Interviewer: The binder covers a strand, a neighbouring helical patch and nearby loops on a bacterial exonuclease domain-containing protein.

The target sequence is: MARLFLDIETSGLDPIKHSILSLGIVVSFDGFENYHSFYEEIRYDELLITPEAIEINGIEFKSQKNRIPLEKASEDAFHFVKRYFSETDKPLAIGVNVGEFDLQFINKYMPKLAYILNRRSVNLNSLLYLLADLQSRDFTGLKQELSEKASSEVDQLNLGLKKHNALYDALFNLSLYSLIKENLKSNV

The starting 66-residue minibinder is: MIIFENMTPEERREGMENGGFVDADGTVSLKMPLSWFEDDPATREAKLRKRAEPEIAERFLAVLNR

This is the structural model for those sequences.
């Protein structure tokens, strides 16, 4: 069964004021054995941006030549998802707080992509909270341990990507989801 | 000071026209061309200091110089 992982990078935390800078989507049929990836950067003449967004996204801002219009990115993302899911499948996006953060921007600015996604999502923090409870472990400690393993797995793909790149973080979500599943199977 | 609690419409419009503002929760936003990230650091700093009030400019320079 295919799963969809998603991350965005933004110019700030407020979808009313701030903008999507880039979008990463990963569709996986079997962990890292069979997956497909999508990554596009969005062009703006001007935008509202926070100092925190610059600090986090500084590398993404250094070259603007590959950026495309927002409307085109929404349409390209729709067609990418459409390759793997019908319009009635409505896959849930999987990621860290993806419903509370990423989907708020996508629902506002990327209507074609929003149309093919489920309005609901899978929050990896909620799954980690449950896993920590089942293992009688501290949530913060478990999250840190599994996040370090997930980052290590993505780094081993040797894609030349860094943390806070939207594709890197979408691949990180795939890895973290798989690690959580592995741990949950051990508790059954 | 840049926190605009209880701002008049005129004060908010003036902040936006000057290329930046601070919300009541302390969030700073600057209206900024993405092309500035392709400039060398000295040129980008000069453009930033011209666009934004000194307090806003310094907050952005602190992160740009890291």
């Amino acid at each position: 069964m295919a799963r969809l992982f998603l991350d965005i990078e933004t110019s700030g935390l407020d979808p009313i004021k701030h903008s999507i800078l880039s979008l990463g989507i990963v569709v996986s049929f079997d962990g890292f054995e069979n997956y497909h990836s999508f990554y596009e950067e969005i062009r703006y003449d001007e935008l509202l941006i926070t100092p925190e967004a610059i600090e986090i996204n500084g590398i993404e801002f250094k070259s603007q030549k590959n950026r495309i219009p927002l409307e085109k990115a929404s349409e390209d993302a729709f067609h990418f998802v459409k390759r793997y899911f019908s319009e009635t499948d409505k896959p849930l996006a999987i990621g860290v707080n993806v419903g509370e953060f990423d989907l708020q921007f996508i629902n506002k600015y990327m209507p074609k992509l929003a149309y093919i996604l489920n309005r609901r999502s899978v929050n990896l923090n909620s799954l980690l909270y449950l896993l920590a409870d089942l293992q009688s472990r501290d949530f913060t400690g478990l999250k840190q341990e599994l996040s370090e393993k997930a980052s290590s797995e993505v780094d081993q793909l040797n894609l030349g990507l860094k943390k806070h790149n939207a594709l890197y973080d979408a691949l990180f979500n795939l890895s973290l989801y798989s690690l959580i599943k592995e741990n949950l199977k051990s508790n059954v | 000071m840049i926190i605009f609690e209880n701002m008049t419409p005129e004060e908010r419009r003036e902040g936006m026209e000057n290329g930046g503002f601070v919300d009541a929760d302390g969030t700073v936003s600057l209206k900024m061309p993405l092309s500035w990230f392709e400039d060398d650091p000295a040129t980008r700093e000069a453009k930033l200091r011209k666009r934004a009030e000194p307090e806003i400019a310094e907050r952005f320079l602190a992160v740009l110089n890291r």

How do they meet?

Designer: Every structure and outcome here is predicted rather than measured. The binder's second strand pairs with the backbone of target Leu47 and Ile49, while its helices cover target Pro51, Ile54 and Phe61.

Interviewer: Round one makes Lys31Tyr and Val63His. What happens?

Designer: Binder Lys31 starts against target Glu46, and Val63 against target Pro51, Ile54 and Glu55. The pair comes out behind in the prediction. Tyr31 moves to target Leu48, and His63 hydrogen-bonds to target Glu52 but leaves Ile54, perhaps a poor trade for nonpolar packing.

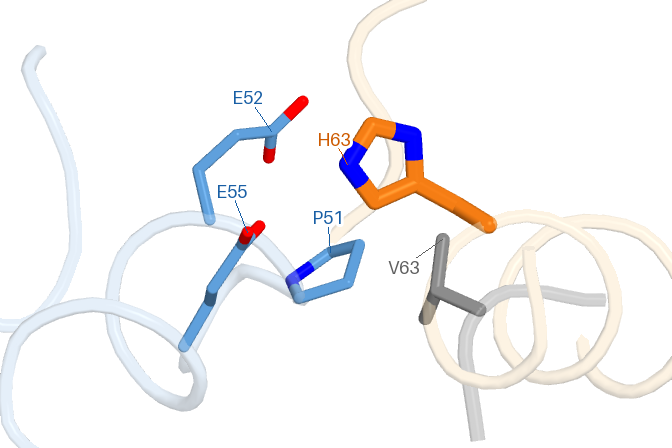
Val63His near target Pro51, Glu52 and Glu55, with the old binder overlaid on the new pose (old side chain gray, new orange, target blue). Each close-up shows one of several predicted models, with close polar atoms joined by dashes; the description keeps to bonds found in a majority of the models.

Interviewer: What about Thr27Ile and Val28Tyr, on the pairing strand?

Designer: Thr27 only grazes target Thr50, and Val28 rests on target Pro51. This version comes out ahead and becomes the best design so far. Ile27 now packs against Thr50 while Tyr28 covers Pro51. Added nonpolar surface may help, though neither substitution can be credited alone.

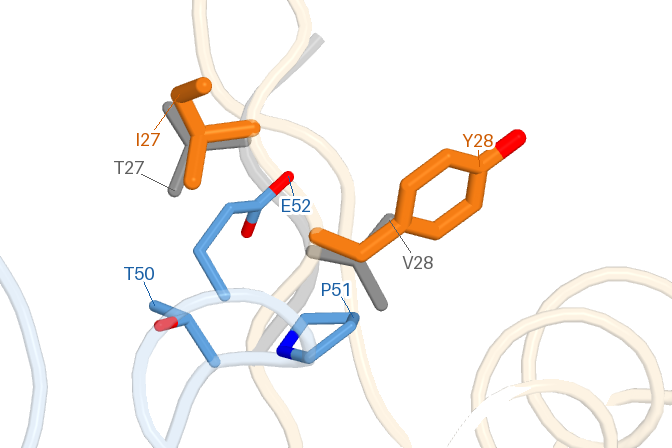
Val28Tyr and Thr27Ile with target Thr50, Pro51 and Glu52.

Interviewer: And adding Lys31Thr with Leu64His?

Designer: Lys31 touches target Glu46, and Leu64, in the fourth helix, touches target Ile54. The prediction puts this behind. Both replacements keep those partners, but the binder loses hydrogen bonds to target His18 and Asp45. Histidine may also be too polar for Ile54.

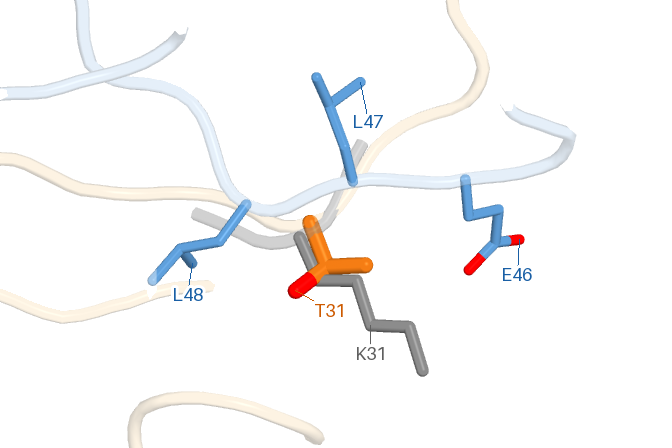
Lys31Thr with target Glu46, Leu47 and Leu48.

Interviewer: Round four puts Leu34Ile and Glu38Asn in the second helix.

Designer: Leu34 lies against target Tyr44, Leu47 and Gln64, bonding to Asp45's backbone, while Glu38 skims target Ser63 and Gln64. The pair comes out ahead, and both are carried forward. Ile34 adds packing on target Asp45 and Phe61, and Asn38 hydrogen-bonds to target Lys62's backbone. Together they probably seat the helix more snugly.

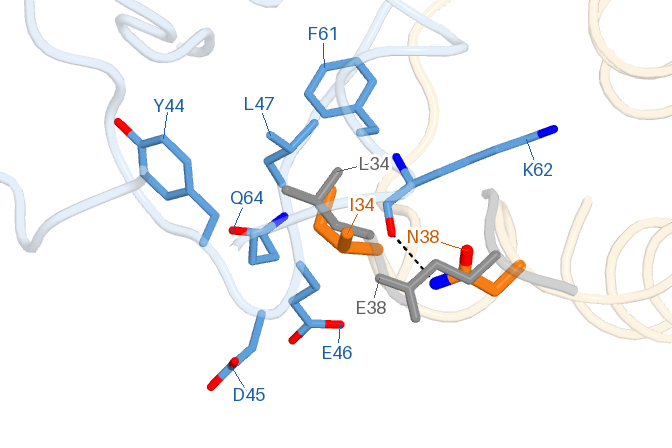
Leu34Ile and Glu38Asn with target Tyr44, Asp45, Leu47, Phe61, Lys62 and Gln64.

Interviewer: How do Met16Thr and Phe21Glu fare?

Designer: Met16 has no stable partner by now, while Phe21, on the first strand, leans on target Lys17 and Leu48. They come out far behind the best design so far. Thr16 stays unengaged, and Glu21 keeps Leu48 and forms a salt bridge with Lys17. An exposed charge pair may not replace aromatic packing.

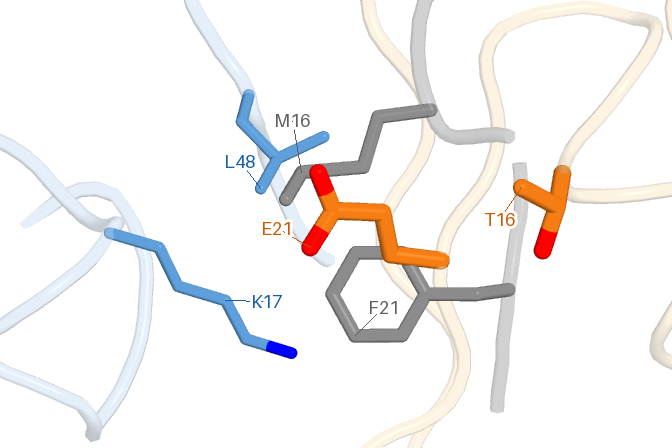
Phe21Glu and Met16Thr with target Lys17 and Leu48.

Interviewer: Round six restores two starting residues, through Tyr28Val and Asn38Glu.

Designer: Tyr28 covers target Pro51, and Asn38 holds target Lys62. In the prediction, the reversal falls behind. Val28 hardly reaches the target, Glu38 finds no lasting partner, and binder Ile27 leaves target Thr50. The lost bond to Lys62 could contribute.

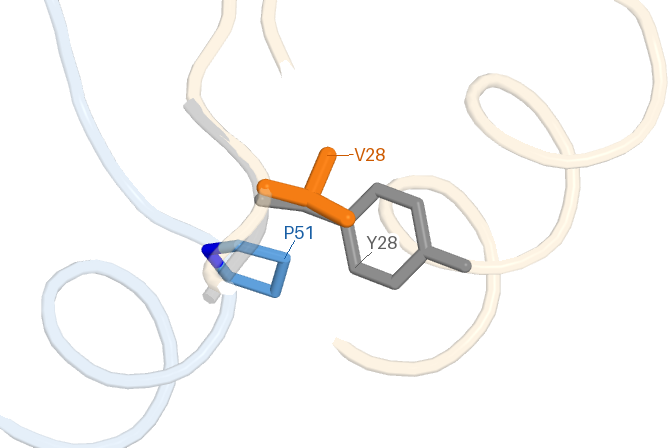
Tyr28Val with target Pro51.

Interviewer: What do Ser29Lys and Lys31Gly do?

Designer: Ser29 hydrogen-bonds to target His18 and touches Leu48, and Lys31 forms a salt bridge with target Glu46. This variant lands far behind. Those contacts all but vanish, and the binder shifts to a different backbone pairing. Flexible glycine and the missing serine bond plausibly loosen the strand's alignment.

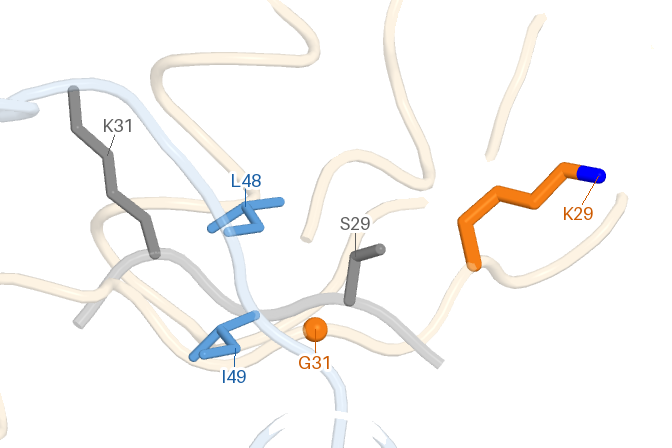
Lys31Gly and Ser29Lys near target Leu48 and Ile49, with the old binder overlaid on the new pose.

Interviewer: And Arg59Tyr with Leu64Phe, in the fourth helix?

Designer: Arg59 touches target Pro51 and pairs with Glu52's charge, while Leu64 meets target Ile54. The prediction places this far behind. The rings keep Pro51 and Ile54, but the salt bridge goes and binder Phe60 loses target Ile49. Their bulk may disturb the helix's fit.

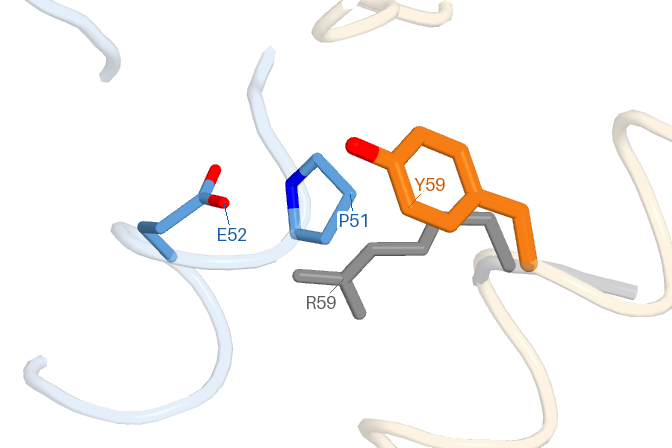
Arg59Tyr with target Pro51 and Glu52.

Interviewer: Round nine combines Asn38Glu and Val63Phe.

Designer: Asn38 bonds to target Lys62, and Val63 nestles among target Pro51, Ile54 and Glu55. The combination comes out far behind. No reliable binding arrangement emerges, so crowding by phenylalanine and loss of the asparagine bond are only guesses.

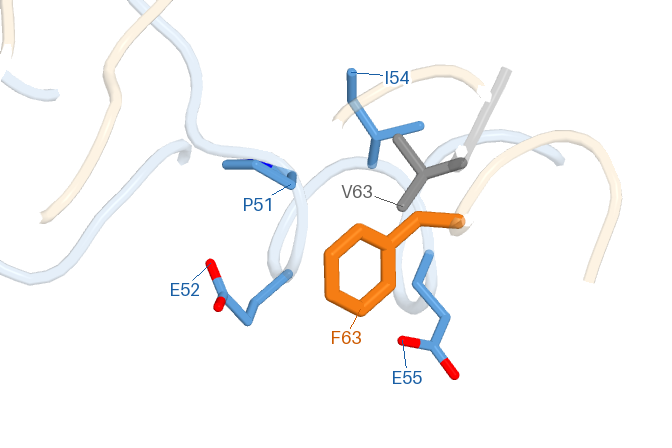
Val63Phe with target Pro51, Glu52, Ile54 and Glu55.

Interviewer: What follows from Leu30Phe and Lys31Pro?

Designer: Leu30 pairs with target Ile49's backbone, and Lys31 with target Glu46's charge. The design finishes far behind in the prediction. Phe30 keeps the backbone bond, but Pro31 trades the salt bridge for contact with target Leu48. Proline's constrained backbone probably suits this strand poorly.

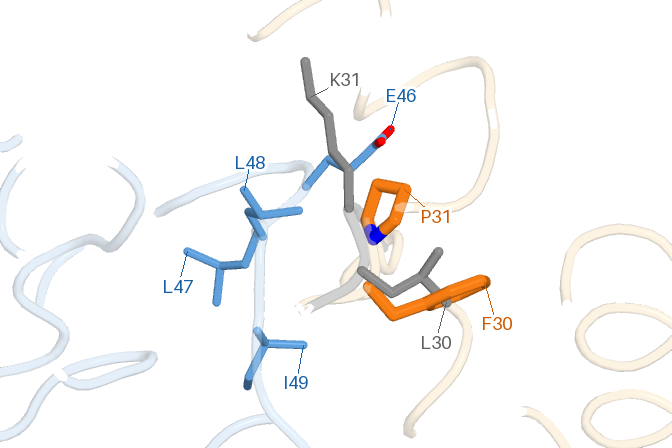
Lys31Pro and Leu30Phe with target Glu46, Leu47, Leu48 and Ile49.

Interviewer: How about Ile34Asn and Arg59Pro?

Designer: Ile34's neighbours include target Tyr44, Leu47 and Phe61, and Arg59 meets target Pro51 and Glu52. These come out far behind. Asn34 hydrogen-bonds to target Gln64 but abandons the nonpolar patch, and Pro59 keeps only Pro51. Lost packing and a proline-strained helix are both plausible causes.

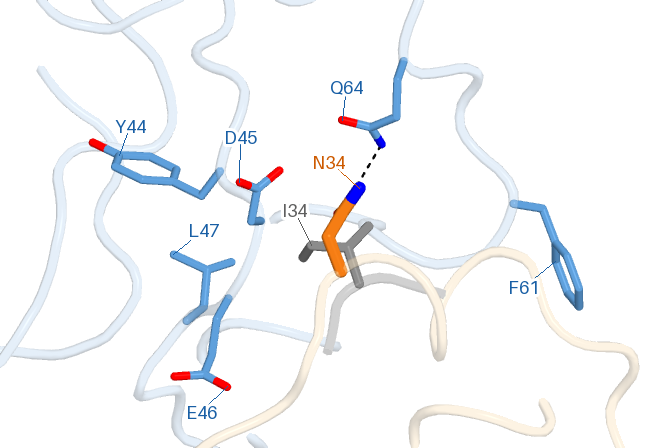
Ile34Asn with target Tyr44, Asp45, Leu47, Phe61 and Gln64.

Interviewer: Round twelve brings Ser29Leu and Phe37Trp.

Designer: Ser29 bonds to target His18, while Phe37, in the second helix, covers target Ile54, Gly58 and Phe61. The prediction leaves this far behind, with no trustworthy placement. Leucine cannot make serine's side-chain bond and tryptophan may be too large, but there are no contacts to check.

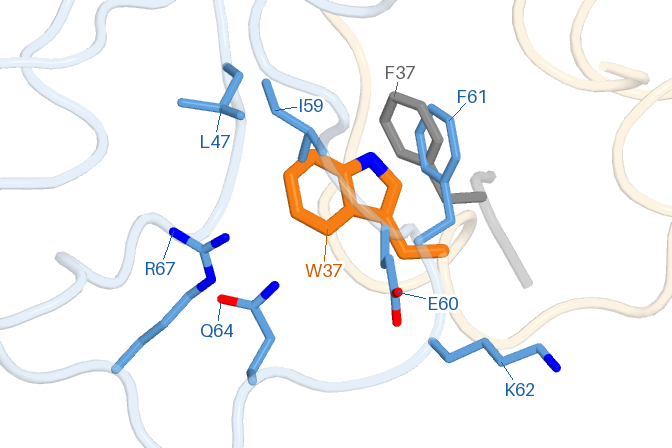
Phe37Trp with target Leu47, Ile59, Phe61 and Lys62.

Interviewer: And Leu30Lys, Arg59Gln and Val63Ile together?

Designer: Leu30 pairs with target Ile49, Arg59 with target Glu52, and Val63 sits by target Pro51 and Ile54. The trio comes out far behind, and the binder cannot be placed with confidence. Glutamine lacks the charge for a salt bridge, and lysine might unsettle the binder's fold, but the cause stays open.

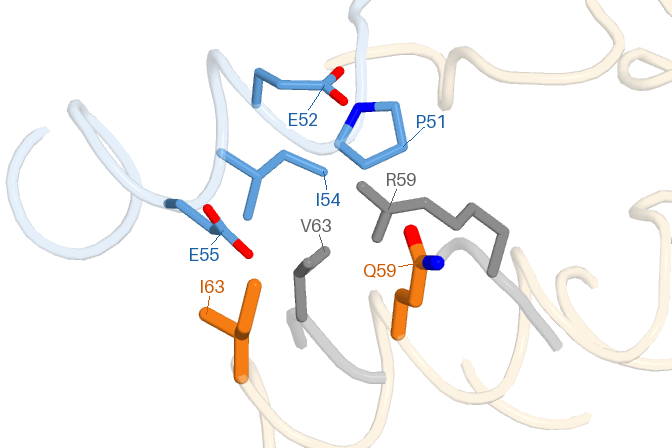
Val63Ile and Arg59Gln near target Pro51, Glu52, Ile54 and Glu55, with the variant overlaid on the earlier pose.

Interviewer: Round fourteen makes Asn6Asp, Tyr28Val and Arg66Lys.

Designer: In the binder's loops, Asn6 has no regular partner and Arg66 forms a salt bridge with target Glu55. Tyr28 covers target Pro51. This set comes out ahead in the prediction and is kept. Lys66 and Val28 preserve those contacts, so tyrosine is not essential. Asp6 stays free, yet nearby binder Phe4 and Glu5 now engage target Lys17, through packing and a salt bridge. That may explain the gain.

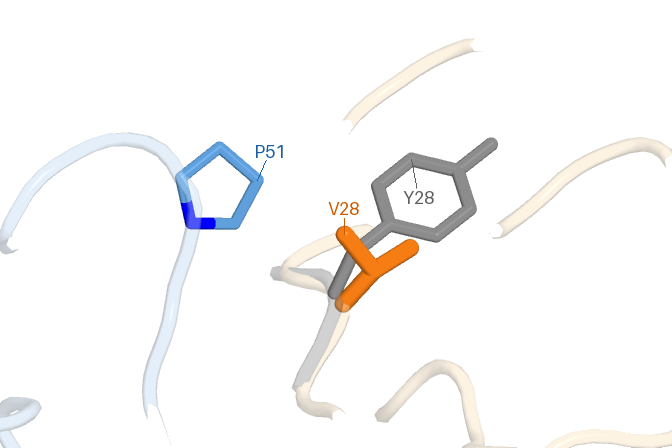
Tyr28Val with target Pro51.

Interviewer: What about Ile27Thr, Val28Gln and Val63Tyr?

Designer: Ile27 rests on target Thr50, Val28 on target Pro51, and Val63 on target Pro51, Ile54 and Glu55. The result falls far behind. The binder shifts, Thr27 and Gln28 largely disengage, and Tyr63 misses Ile54. This surface seems to prefer nonpolar contacts, with little room at binder position 63.

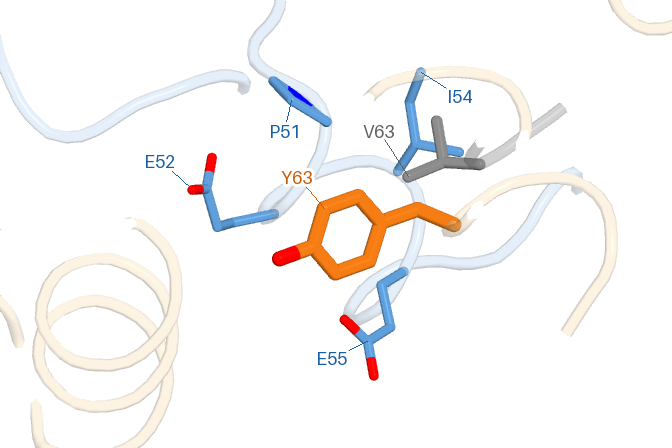
Val63Tyr with target Pro51, Glu52, Ile54 and Glu55.

Interviewer: Which design is best overall?

Designer: The one from round fourteen, carrying Asn6Asp, Thr27Ile, Leu34Ile, Glu38Asn and Arg66Lys. It comes out far ahead of the start, with a confidently predicted interface.

Its sequence is: MIIFEDMTPEERREGMENGGFVDADGIVSLKMPISWFNDDPATREAKLRKRAEPEIAERFLAVLNK

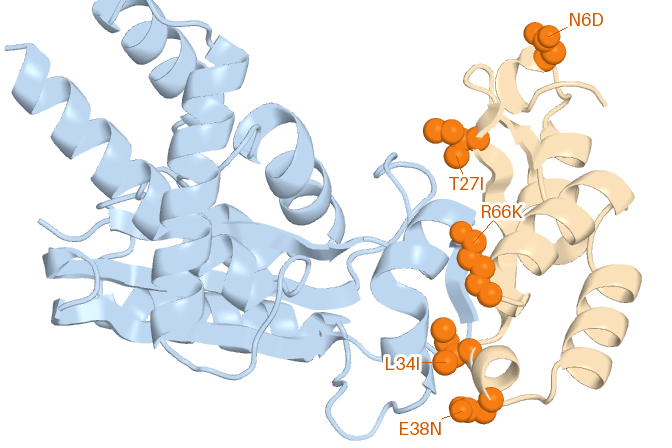
The final complex, target pale blue and binder pale orange, with side chains that differ from the start as orange spheres.

Interviewer: So what does this target want from a binder?

Designer: The predictions favor backbone pairing from binder positions 30, 32 and 34 to target Ile49, Leu47 and Asp45, flanked by nonpolar packing. Binder Ile34 and Phe37 cover target Phe61, binder Phe21 covers target Leu48, and binder Ile27, Val28, Phe60, Val63 and Leu64 spread over target Thr50, Pro51 and Ile54.

Around that core they favor small hydrogen-bonding side chains, binder Ser29 for target His18 and Asn38 for target Lys62. Positive residues at binder positions 31, 59 and 66 complement the target's glutamates, and binder Glu5 complements target Lys17.

Because substitutions come in groups, individual preferences are inferences. Still, the predictions argue against glycine or proline in the pairing strand, larger side chains at binder positions 37, 63 and 64, and polar replacements at 21 and 34.